Antibody mutations at the surface of a Campylobacter protein

The surface this antibody covers is a patch of helices and connecting loops on a formyltransferase domain-containing protein from Campylobacter. The target shown may be just one domain of that protein, and the binder is an Fv, a pair of heavy-chain and light-chain variable domains.

Target sequence: MNEVKEIFVSIGRDDINESMGSLLSCGVIDSMDIMALVSAIENRYKKSLDAQFITRDSFESFEAIKDMIDRAFGS

Starting binder: VH: QVQLVQSGAEVKKPGASVKVSCKASGYTFTKHPMHWVRQAPGQGLEWMGRIIPYNGNTKYAPRLQDRVTMTRDTSTSTVYMELSSLRSEDTAVYYCARQYLGGFDYWGQGTTVTVSS VL: DVVMTQSPLSLPVTLGQPASISCKSSQSLVDILGTIALNWFQQRPGQSPRRLIYWGSERVSGVPDRFSGSGSGTDFTLKISRVEAEDVGVYYCMQSIQAPLTFGQGTRLEIK

Co-folded model of the target and the binder:
Amino acid sequence: MNEVKEIFVSIGRDDINESMGSLLSCGVIDSMDIMALVSAIENRYKKSLDAQFITRDSFESFEAIKDMIDRAFGS
Amino acid sequence: QVQLVQSGAEVKKPGASVKVSCKASGYTFTKHPMHWVRQAPGQGLEWMGRIIPYNGNTKYAPRLQDRVTMTRDTSTSTVYMELSSLRSEDTAVYYCARQYLGGFDYWGQGTTVTVSS
Amino acid sequence: DVVMTQSPLSLPVTLGQPASISCKSSQSLVDILGTIALNWFQQRPGQSPRRLIYWGSERVSGVPDRFSGSGSGTDFTLKISRVEAEDVGVYYCMQSIQAPLTFGQGTRLEIK
């Protein structure tokens, strides 16, 4: 979870933490945050994030983002 | 009930600075980014930048980034916008606006800043 | 920067008749999740702007159902099915796909 926190900090959103859920559906993050997050993830891992892994559910929590990253890059 | 209440009108000379306040109430101040948008007389809307109240992080419009500073005070739920090196073209109504769902759901009443030589 | 172009800039309308306002963006406003980062605002004379529509077509609670937003990609439309006297004002589209956030030039709706 520290890596997801570092990603949020890198886009200027250190106000968001692992105890929060429903990030996208409750409007905590929006299109600008999503585009910045995808860019930050790709820069951190030096890989393109394939669109098949990018879903609304993937951005609802730290756990969901971590799972997306693991599915896209970790295996 | 969400409210954004801005400071009163300002008259300034060219080269001066102005600092406008926006006091938020009726919601958790630190959970919503705050934006500043200005409108010159008879003109459209121009985005100036935004601040994340939780940590004070800012992003500014490139055309203004050398002259604009946004700050906040979490103890008073207030954001501030300061514009320096004022010119006559900075004469405008300045609005604060709360970010929600990819746009601005609440706006302040506006603050008229007049820059006259 | 994303350029937002509105037409018409002036829109005289007879009470009770429909009105339609176009907004075109210089690039797609659909984000990687399929969300349309397009808002419509109304500014009545002497007032602050007020949001009518977000995500291209979602009406803000309390906005009359005679207002509707539609469109995709780069072409967006705000429609008022039956114009009322209280609808006089300037209407703006705004993109929030990327900074700097940018507005259309505004469409002045007047009763003729």
């Amino acid at each position: 979870m520290n890596e997801v926190k570092e990603i949020f900090v890198s886009i200027g959103r250190d106000d968001i933490n692992e105890s929060m859920g429903s990030l996208l559906s409750c409007g905590v993050i929006d299109s600008m945050d999503i585009m910045a997050l995808v860019s930050a993830i790709e820069n951190r891992y030096k890989k393109s994030l394939d669109a098949q892994f990018i879903t609304r559910d993937s951005f609802e929590s730290f756990e969901a983002i971590k799972d997306m990253i693991d599915r896209a890059f970790g295996s | 009930q969400v409210q954004l209440v801005q400071s009163g009108a300002e008259v300034k000379k060219p080269g001066a600075s102005v600092k406008v306040s926006c006091k938020a109430s009726g919601y958790t101040f630190t959970k919503h980014p705050m934006h500043w948008v200005r409108q010159a007389p008879g003109q459209g809307l121009e985005w100036m930048g935004r601040i994340i109240p939780y940590n004070g992080n800012t992003k500014y419009a490139p055309r203004l980034q050398d002259r604009v500073t946004m700050t906040r005070d979490t103890s008073t739920s207030t954001v501030y916008m300061e514009l320096s090196s004022l010119r006559s073209e900075d004469t405008a109504v300045y609005y604060c606006a709360r970010q929600y769902l990819g746009g601005f759901d609440y706006w302040g009443q506006g603050t008229t800043v007049t820059v006259s030589s | 920067d994303v350029v937002m172009t509105q037409s018409p800039l002036s829109l005289p309308v007879t009470l009770g008749q429909p009105a339609s306002i176009s907004c075109k963006s210089s690039q797609s406003l659909v984000d990687i999740l399929g969300t349309i980062a397009l808002n419509w605002f109304q500014q009545r004379p002497g007032q602050s702007p007020r949001r009518l529509i977000y995500w291209g077509s979602e009406r803000v609670s309390g906005v009359p159902d005679r207002f509707s937003g539609s469109g995709s990609g780069t072409d967006f439309t705000l429609k008022i099915s039956r114009v009322e006297a209280e609808d006089v004002g300037v209407y703006y589209c705004m993109q929030s796909i990327q900074a700097p956030l940018t507005f259309g030039q505004g469409t002045r709706l007047e009763i003729k």

All structures and changes in binding described here are predictions, not measurements. Residues are numbered sequentially along each chain, not by an antibody scheme. Each trial is compared with the parent sequence, meaning the best design up to that point.

Heavy-chain N55, in CDR-H2, hydrogen-bonds to the target's G12 backbone and to D14, which it also rests against. What is the expected affinity change for N55T? A large increase, and this variant becomes the parent sequence. Threonine gives up G12, keeps both interactions with D14 and also touches target D15. Nearby, heavy-chain N57 moves its hydrogen bond from G12 to D14, and heavy-chain R50 bonds to G12. The compact, branched side chain may let the two loops settle together more comfortably.

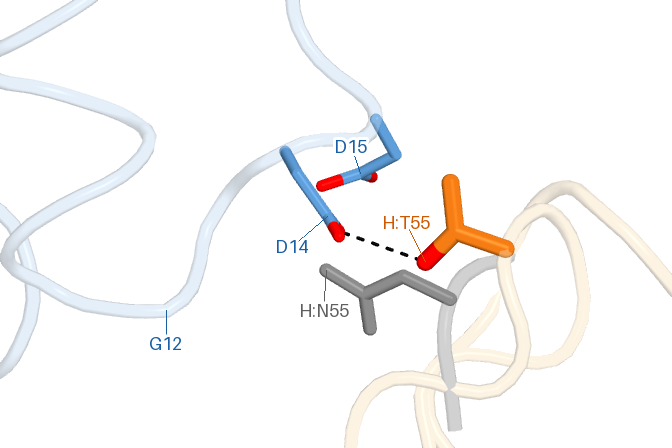
Heavy-chain N55T beside target G12, D14 and D15, with the old side chain gray, the new one orange and target residues blue. These views use one predicted model apiece and draw its polar contacts as dashes; a bond that most other predictions lack is treated as absent in the text.

Heavy-chain P33, in CDR-H1, makes no lasting contact with the target. What happens to binding with P33A? It is predicted to go up, and the mutation is kept. The binder shifts, and alanine lies against target G27 while forming a backbone-to-backbone hydrogen bond with C26. Proline has no amide hydrogen to donate, so supplying one plausibly explains the gain.

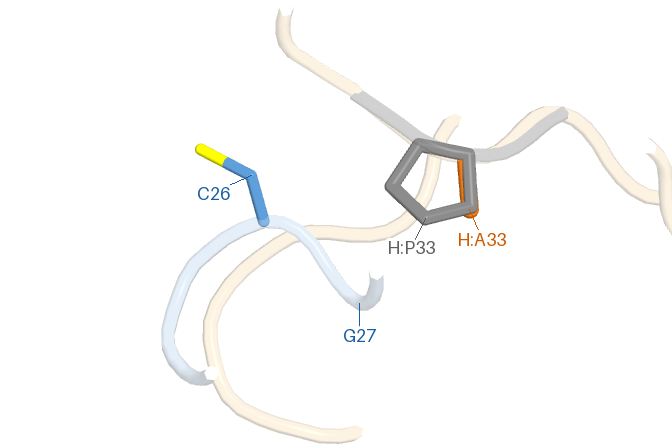
Heavy-chain P33A near target C26 and G27, with the earlier binder laid onto the new pose.

Heavy-chain A33 now meets target C26 and G27, heavy-chain Y100 lies against target S25 and C26, and light-chain T35 hydrogen-bonds to target R56. After heavy-chain A33Y and Y100N with light-chain T35Q, does the antibody bind more or less tightly? Far less tightly, by prediction, so the parent sequence stands. No reliable bound arrangement emerges. Tyrosine may crowd the close backbone approach at position 33, but the three effects cannot be separated.

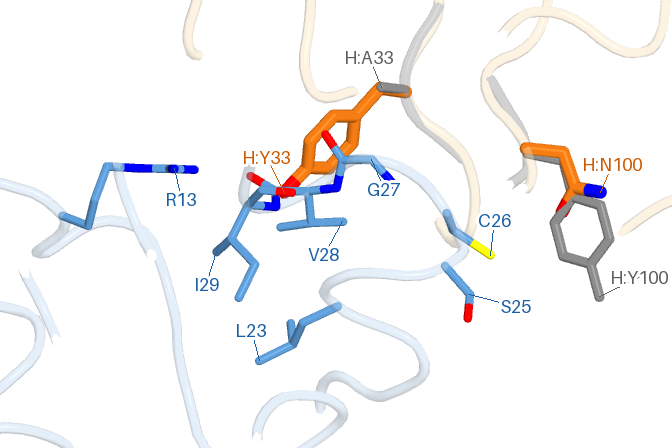
Heavy-chain A33Y and Y100N laid onto the parent pose, near target S25, C26, G27 and V28.

Heavy-chain R50, in CDR-H2, sits close to another positive charge, target R13. Does R50T help or harm binding? It harms predicted binding greatly and is dropped. Removing a like-charge pairing might seem useful, yet the variant cannot be placed on the target with confidence. The contacts do not explain why arginine is preferred.

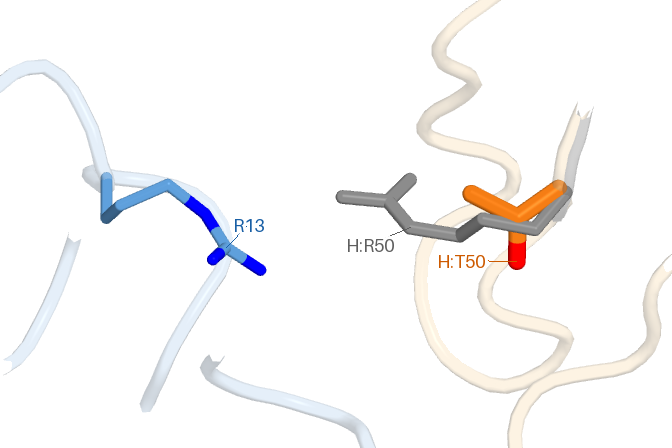
Heavy-chain R50T laid onto the parent pose, beside target R13.

Heavy-chain I52, in the same loop, rests on target V28. Does the antibody attach better after I52W? No, it is predicted to attach much less well, and isoleucine stays. Tryptophan reaches target D15 and M20 as well as V28, and heavy-chain N57 gains a hydrogen bond to D15. However, heavy-chain Y54 and T55 lose their bonds to target S19 and D15, respectively. The bulky ring probably disturbs its neighbors' fit.

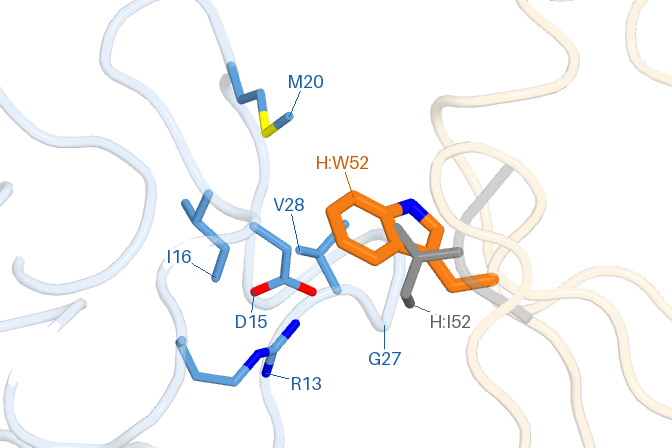
Heavy-chain I52W among target residues including D15, M20 and V28.

Heavy-chain K31 grazes target G21, S22, C26 and V28, while heavy-chain Y100 covers S25 and C26. Light-chain L33, in CDR-L1, nestles among target I34, I54, T55, R56 and F59. What do heavy-chain K31L and Y100F with light-chain L33Y do to affinity? They lower it sharply in the prediction, and none is kept. The heavy-chain replacements touch much the same residues, and the new tyrosine adds target L24, while light-chain D31 stops resting against target S31. Tyrosine may be too large for its niche, though this trial does not isolate it.

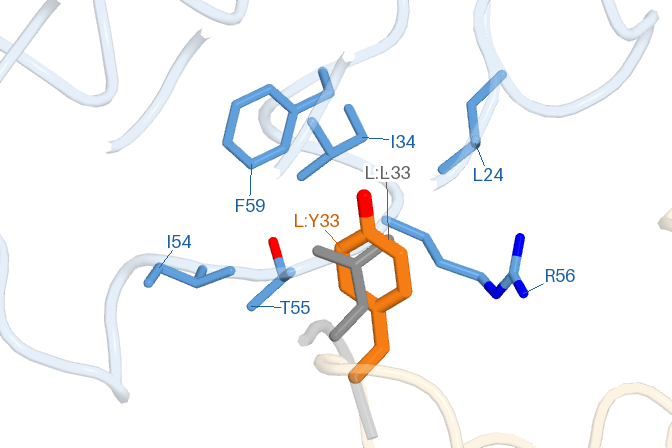
Light-chain L33Y among target L24, I34, I54, T55, R56 and F59.

Heavy-chain L101, in CDR-H3, leans on target S25 and shares a backbone hydrogen bond with it. Heavy-chain I52 meets target V28, which heavy-chain K31 only brushes. Is binding tighter or looser after K31N, I52L and L101S together? It is modelled as far looser, leaving the parent sequence in place. Asparagine remains peripheral and leucine still meets V28, while serine keeps the backbone bond but loses the packing. Heavy-chain T55 also loses its bond to target D15 and its contact with M20. Poorer packing may contribute, but no single mutation can be blamed.

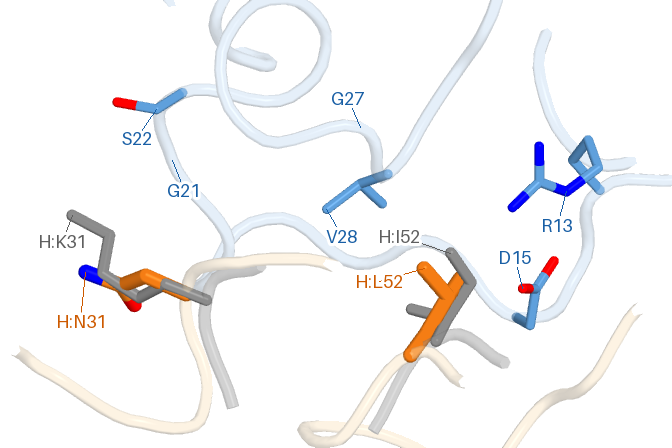
Heavy-chain I52L and K31N near target residues including G21, S22, G27 and V28.

Light-chain Q98, in CDR-L3, lies against target M32. What affinity change is expected for Q98A? None to speak of, so glutamine remains. Alanine makes no persistent contact, which suggests that glutamine's touch on M32 contributes little.

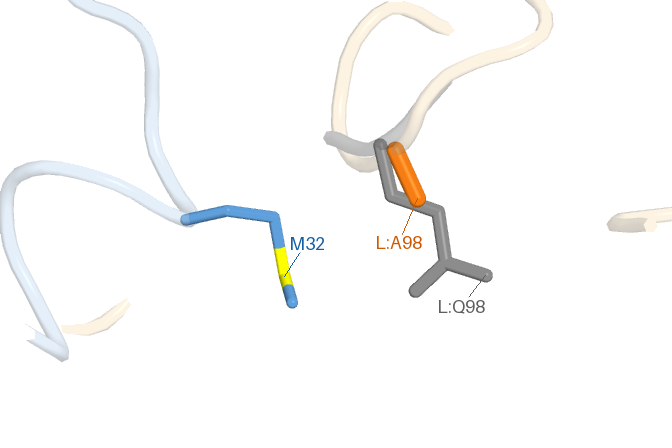
Light-chain Q98A beside target M32.

Heavy-chain H32, in CDR-H1, sits against target C26. What happens to binding with H32Y? It is predicted to stay put, and the parent sequence is unchanged. Tyrosine makes the same contact, so either ring appears to serve.

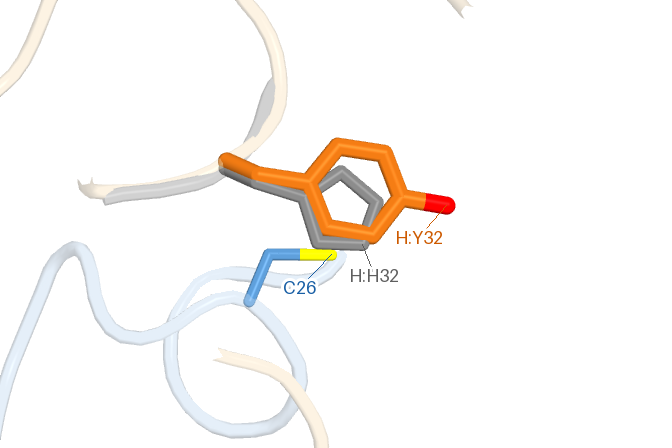
Heavy-chain H32Y beside target C26.

Heavy-chain R50 lies near target R13, heavy-chain I52 touches target V28, and light-chain T35 bonds to target R56. Do heavy-chain R50T and I52L with light-chain T35M tighten or loosen the hold? They loosen the predicted hold greatly and are set aside. There is no dependable pose from which to read new contacts. R50T alone gives a large setback and could suffice here, leaving the other two mutations unjudged.

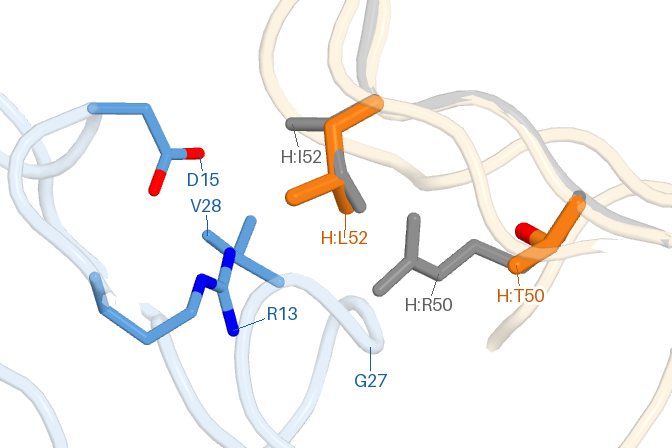
Heavy-chain I52L and R50T laid onto the parent pose, near target R13, D15, G27 and V28.

Light-chain I97, in CDR-L3, only skims target S31 and M32. What does I97L do to affinity? Nothing meaningful in the prediction, and isoleucine is retained. Leucine brushes the same two residues, as might be expected of a similar side chain with so little contact.

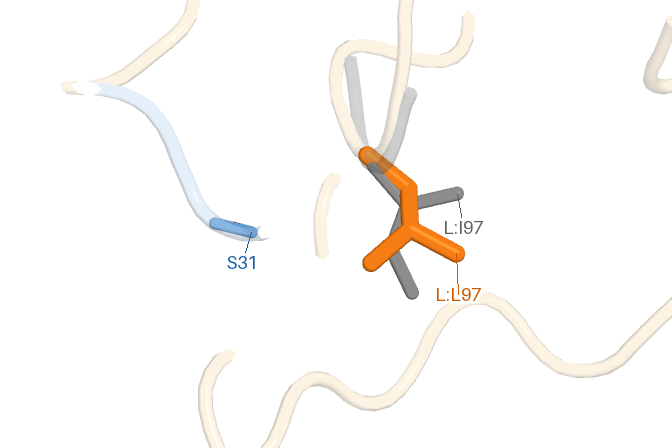
Light-chain I97L beside target S31.

Light-chain D31, in CDR-L1, touches target S31 and hydrogen-bonds to it. Does D31Q help or harm? It does serious harm to computed binding, so aspartate stays. The variant finds no trustworthy position on the target. Glutamine is longer and uncharged, and may be unable to reproduce aspartate's bond to this serine at the start of a helix.

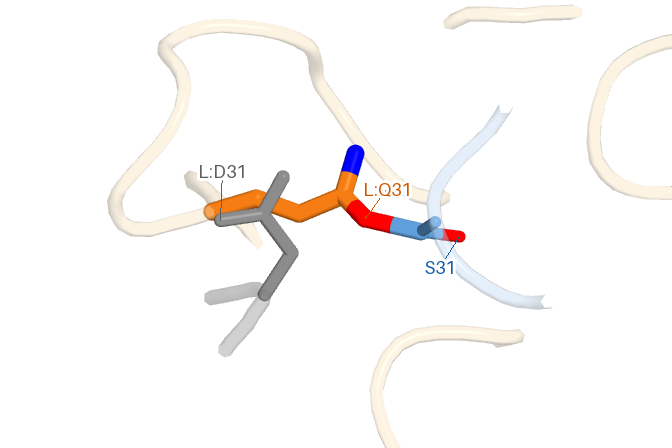
Light-chain D31Q laid onto the parent pose, beside target S31.

Light-chain I97 still makes only glancing contact with target S31 and M32. Does the antibody attach better after I97Y? No, predicted binding is about as before, and the parent sequence stands. Tyrosine rests more fully on both residues, but heavy-chain T55 loses its bond to target D15, and heavy-chain K59 its salt bridge with target D30. The gains and losses may cancel.

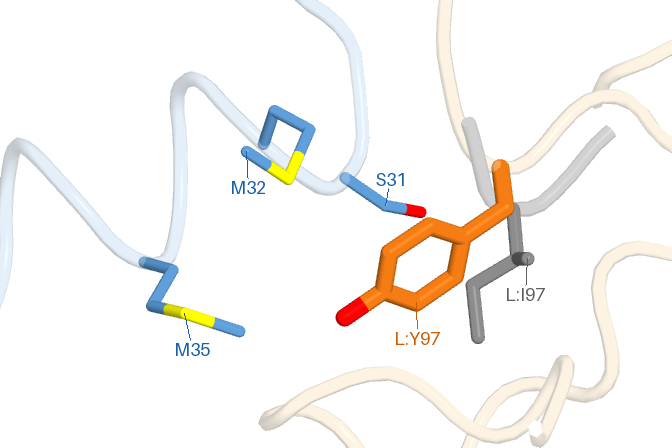
Light-chain I97Y near target S31, M32 and M35.

Heavy-chain Q99 lies against target G27, light-chain L33 sits among target I34, I54, T55, R56 and F59, and light-chain A37 makes no lasting contact. What affinity change is expected for heavy-chain Q99F with light-chain L33T and A37L? An increase, and all three enter the parent sequence. Phenylalanine stays on G27, threonine keeps every neighbor but F59, and the new leucine grazes target S31. Light-chain T35 now leans on R56 instead of hydrogen-bonding to it. A flat ring may suit the exposed backbone of glycine, but the contacts do not show which mutation brings the gain.

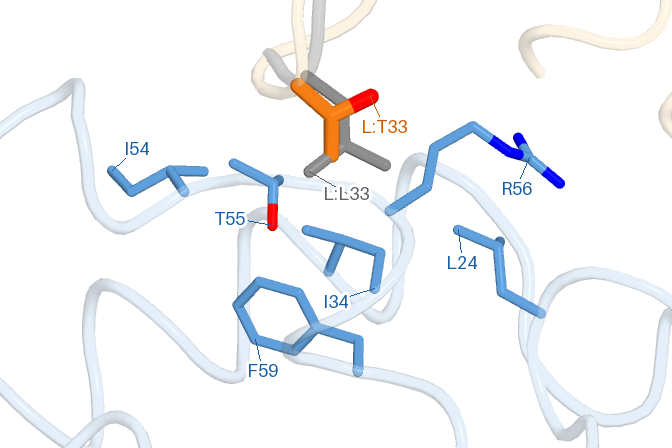
Light-chain L33T among target L24, I34, I54, T55, R56 and F59.

Heavy-chain Y54, in CDR-H2, hydrogen-bonds to target S19 and rests on M20. What happens to binding with Y54M? It is predicted to hold steady, so tyrosine stays. Methionine keeps the contact with M20 without the bond to S19, suggesting that this bond is dispensable.

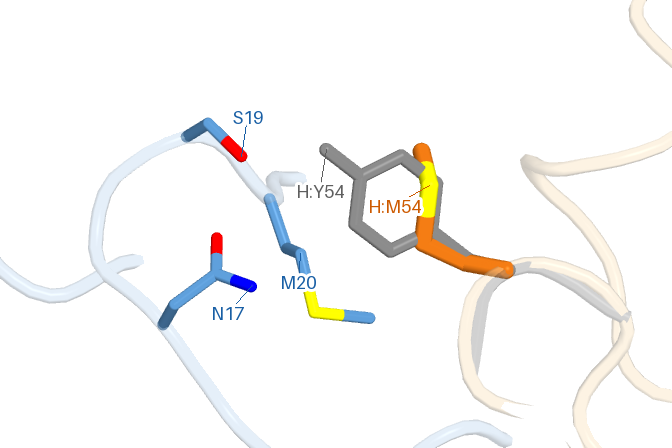
Heavy-chain Y54M near target N17, S19 and M20.

The best design overall carries heavy-chain N55T, P33A and Q99F with light-chain L33T and A37L. It is predicted to bind far better than the starting binder, and its interface is modelled with confidence.

Final binder: VH: QVQLVQSGAEVKKPGASVKVSCKASGYTFTKHAMHWVRQAPGQGLEWMGRIIPYTGNTKYAPRLQDRVTMTRDTSTSTVYMELSSLRSEDTAVYYCARFYLGGFDYWGQGTTVTVSS VL: DVVMTQSPLSLPVTLGQPASISCKSSQSLVDITGTILLNWFQQRPGQSPRRLIYWGSERVSGVPDRFSGSGSGTDFTLKISRVEAEDVGVYYCMQSIQAPLTFGQGTRLEIK

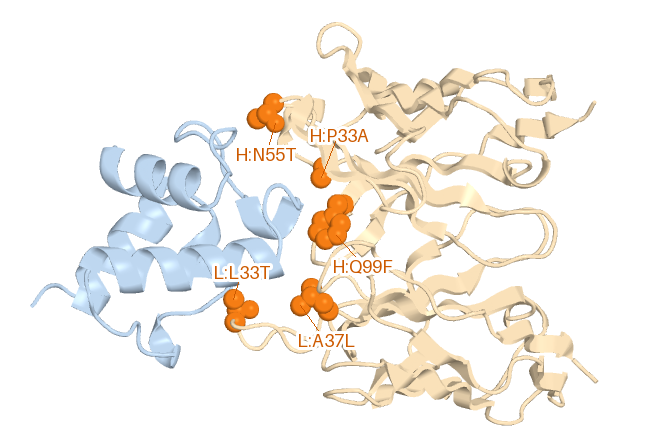
The whole final complex, with the target pale blue, the binder pale orange and side chains that differ from the start as orange spheres.

Against this target, the predictions favor a close approach to its S25, C26 and G27. Heavy-chain A33 and L101 supply backbone hydrogen bonds there, while heavy-chain F99 and Y100 add aromatic packing. In the heavy-chain CDR-H2 loop, they favor arginine at 50, isoleucine at 52 on target V28, and a compact, polar threonine at 55 beside target D15. On the light-chain side, they favor a short aspartate at 31 bonded to target S31, with the moderately sized I32 and T33 against target I34 and I54. Heavy-chain F99 and light-chain T33 and L37 are supported only as a set.

Heavy-chain positions 32 and 54 and light-chain positions 97 and 98 tolerate the replacements tried. The predictions disfavor proline at heavy-chain 33, threonine at heavy-chain 50, tryptophan at heavy-chain 52 and glutamine at light-chain 31. Tyrosine at position 33 of either chain is also suspect, though it appears only alongside other mutations.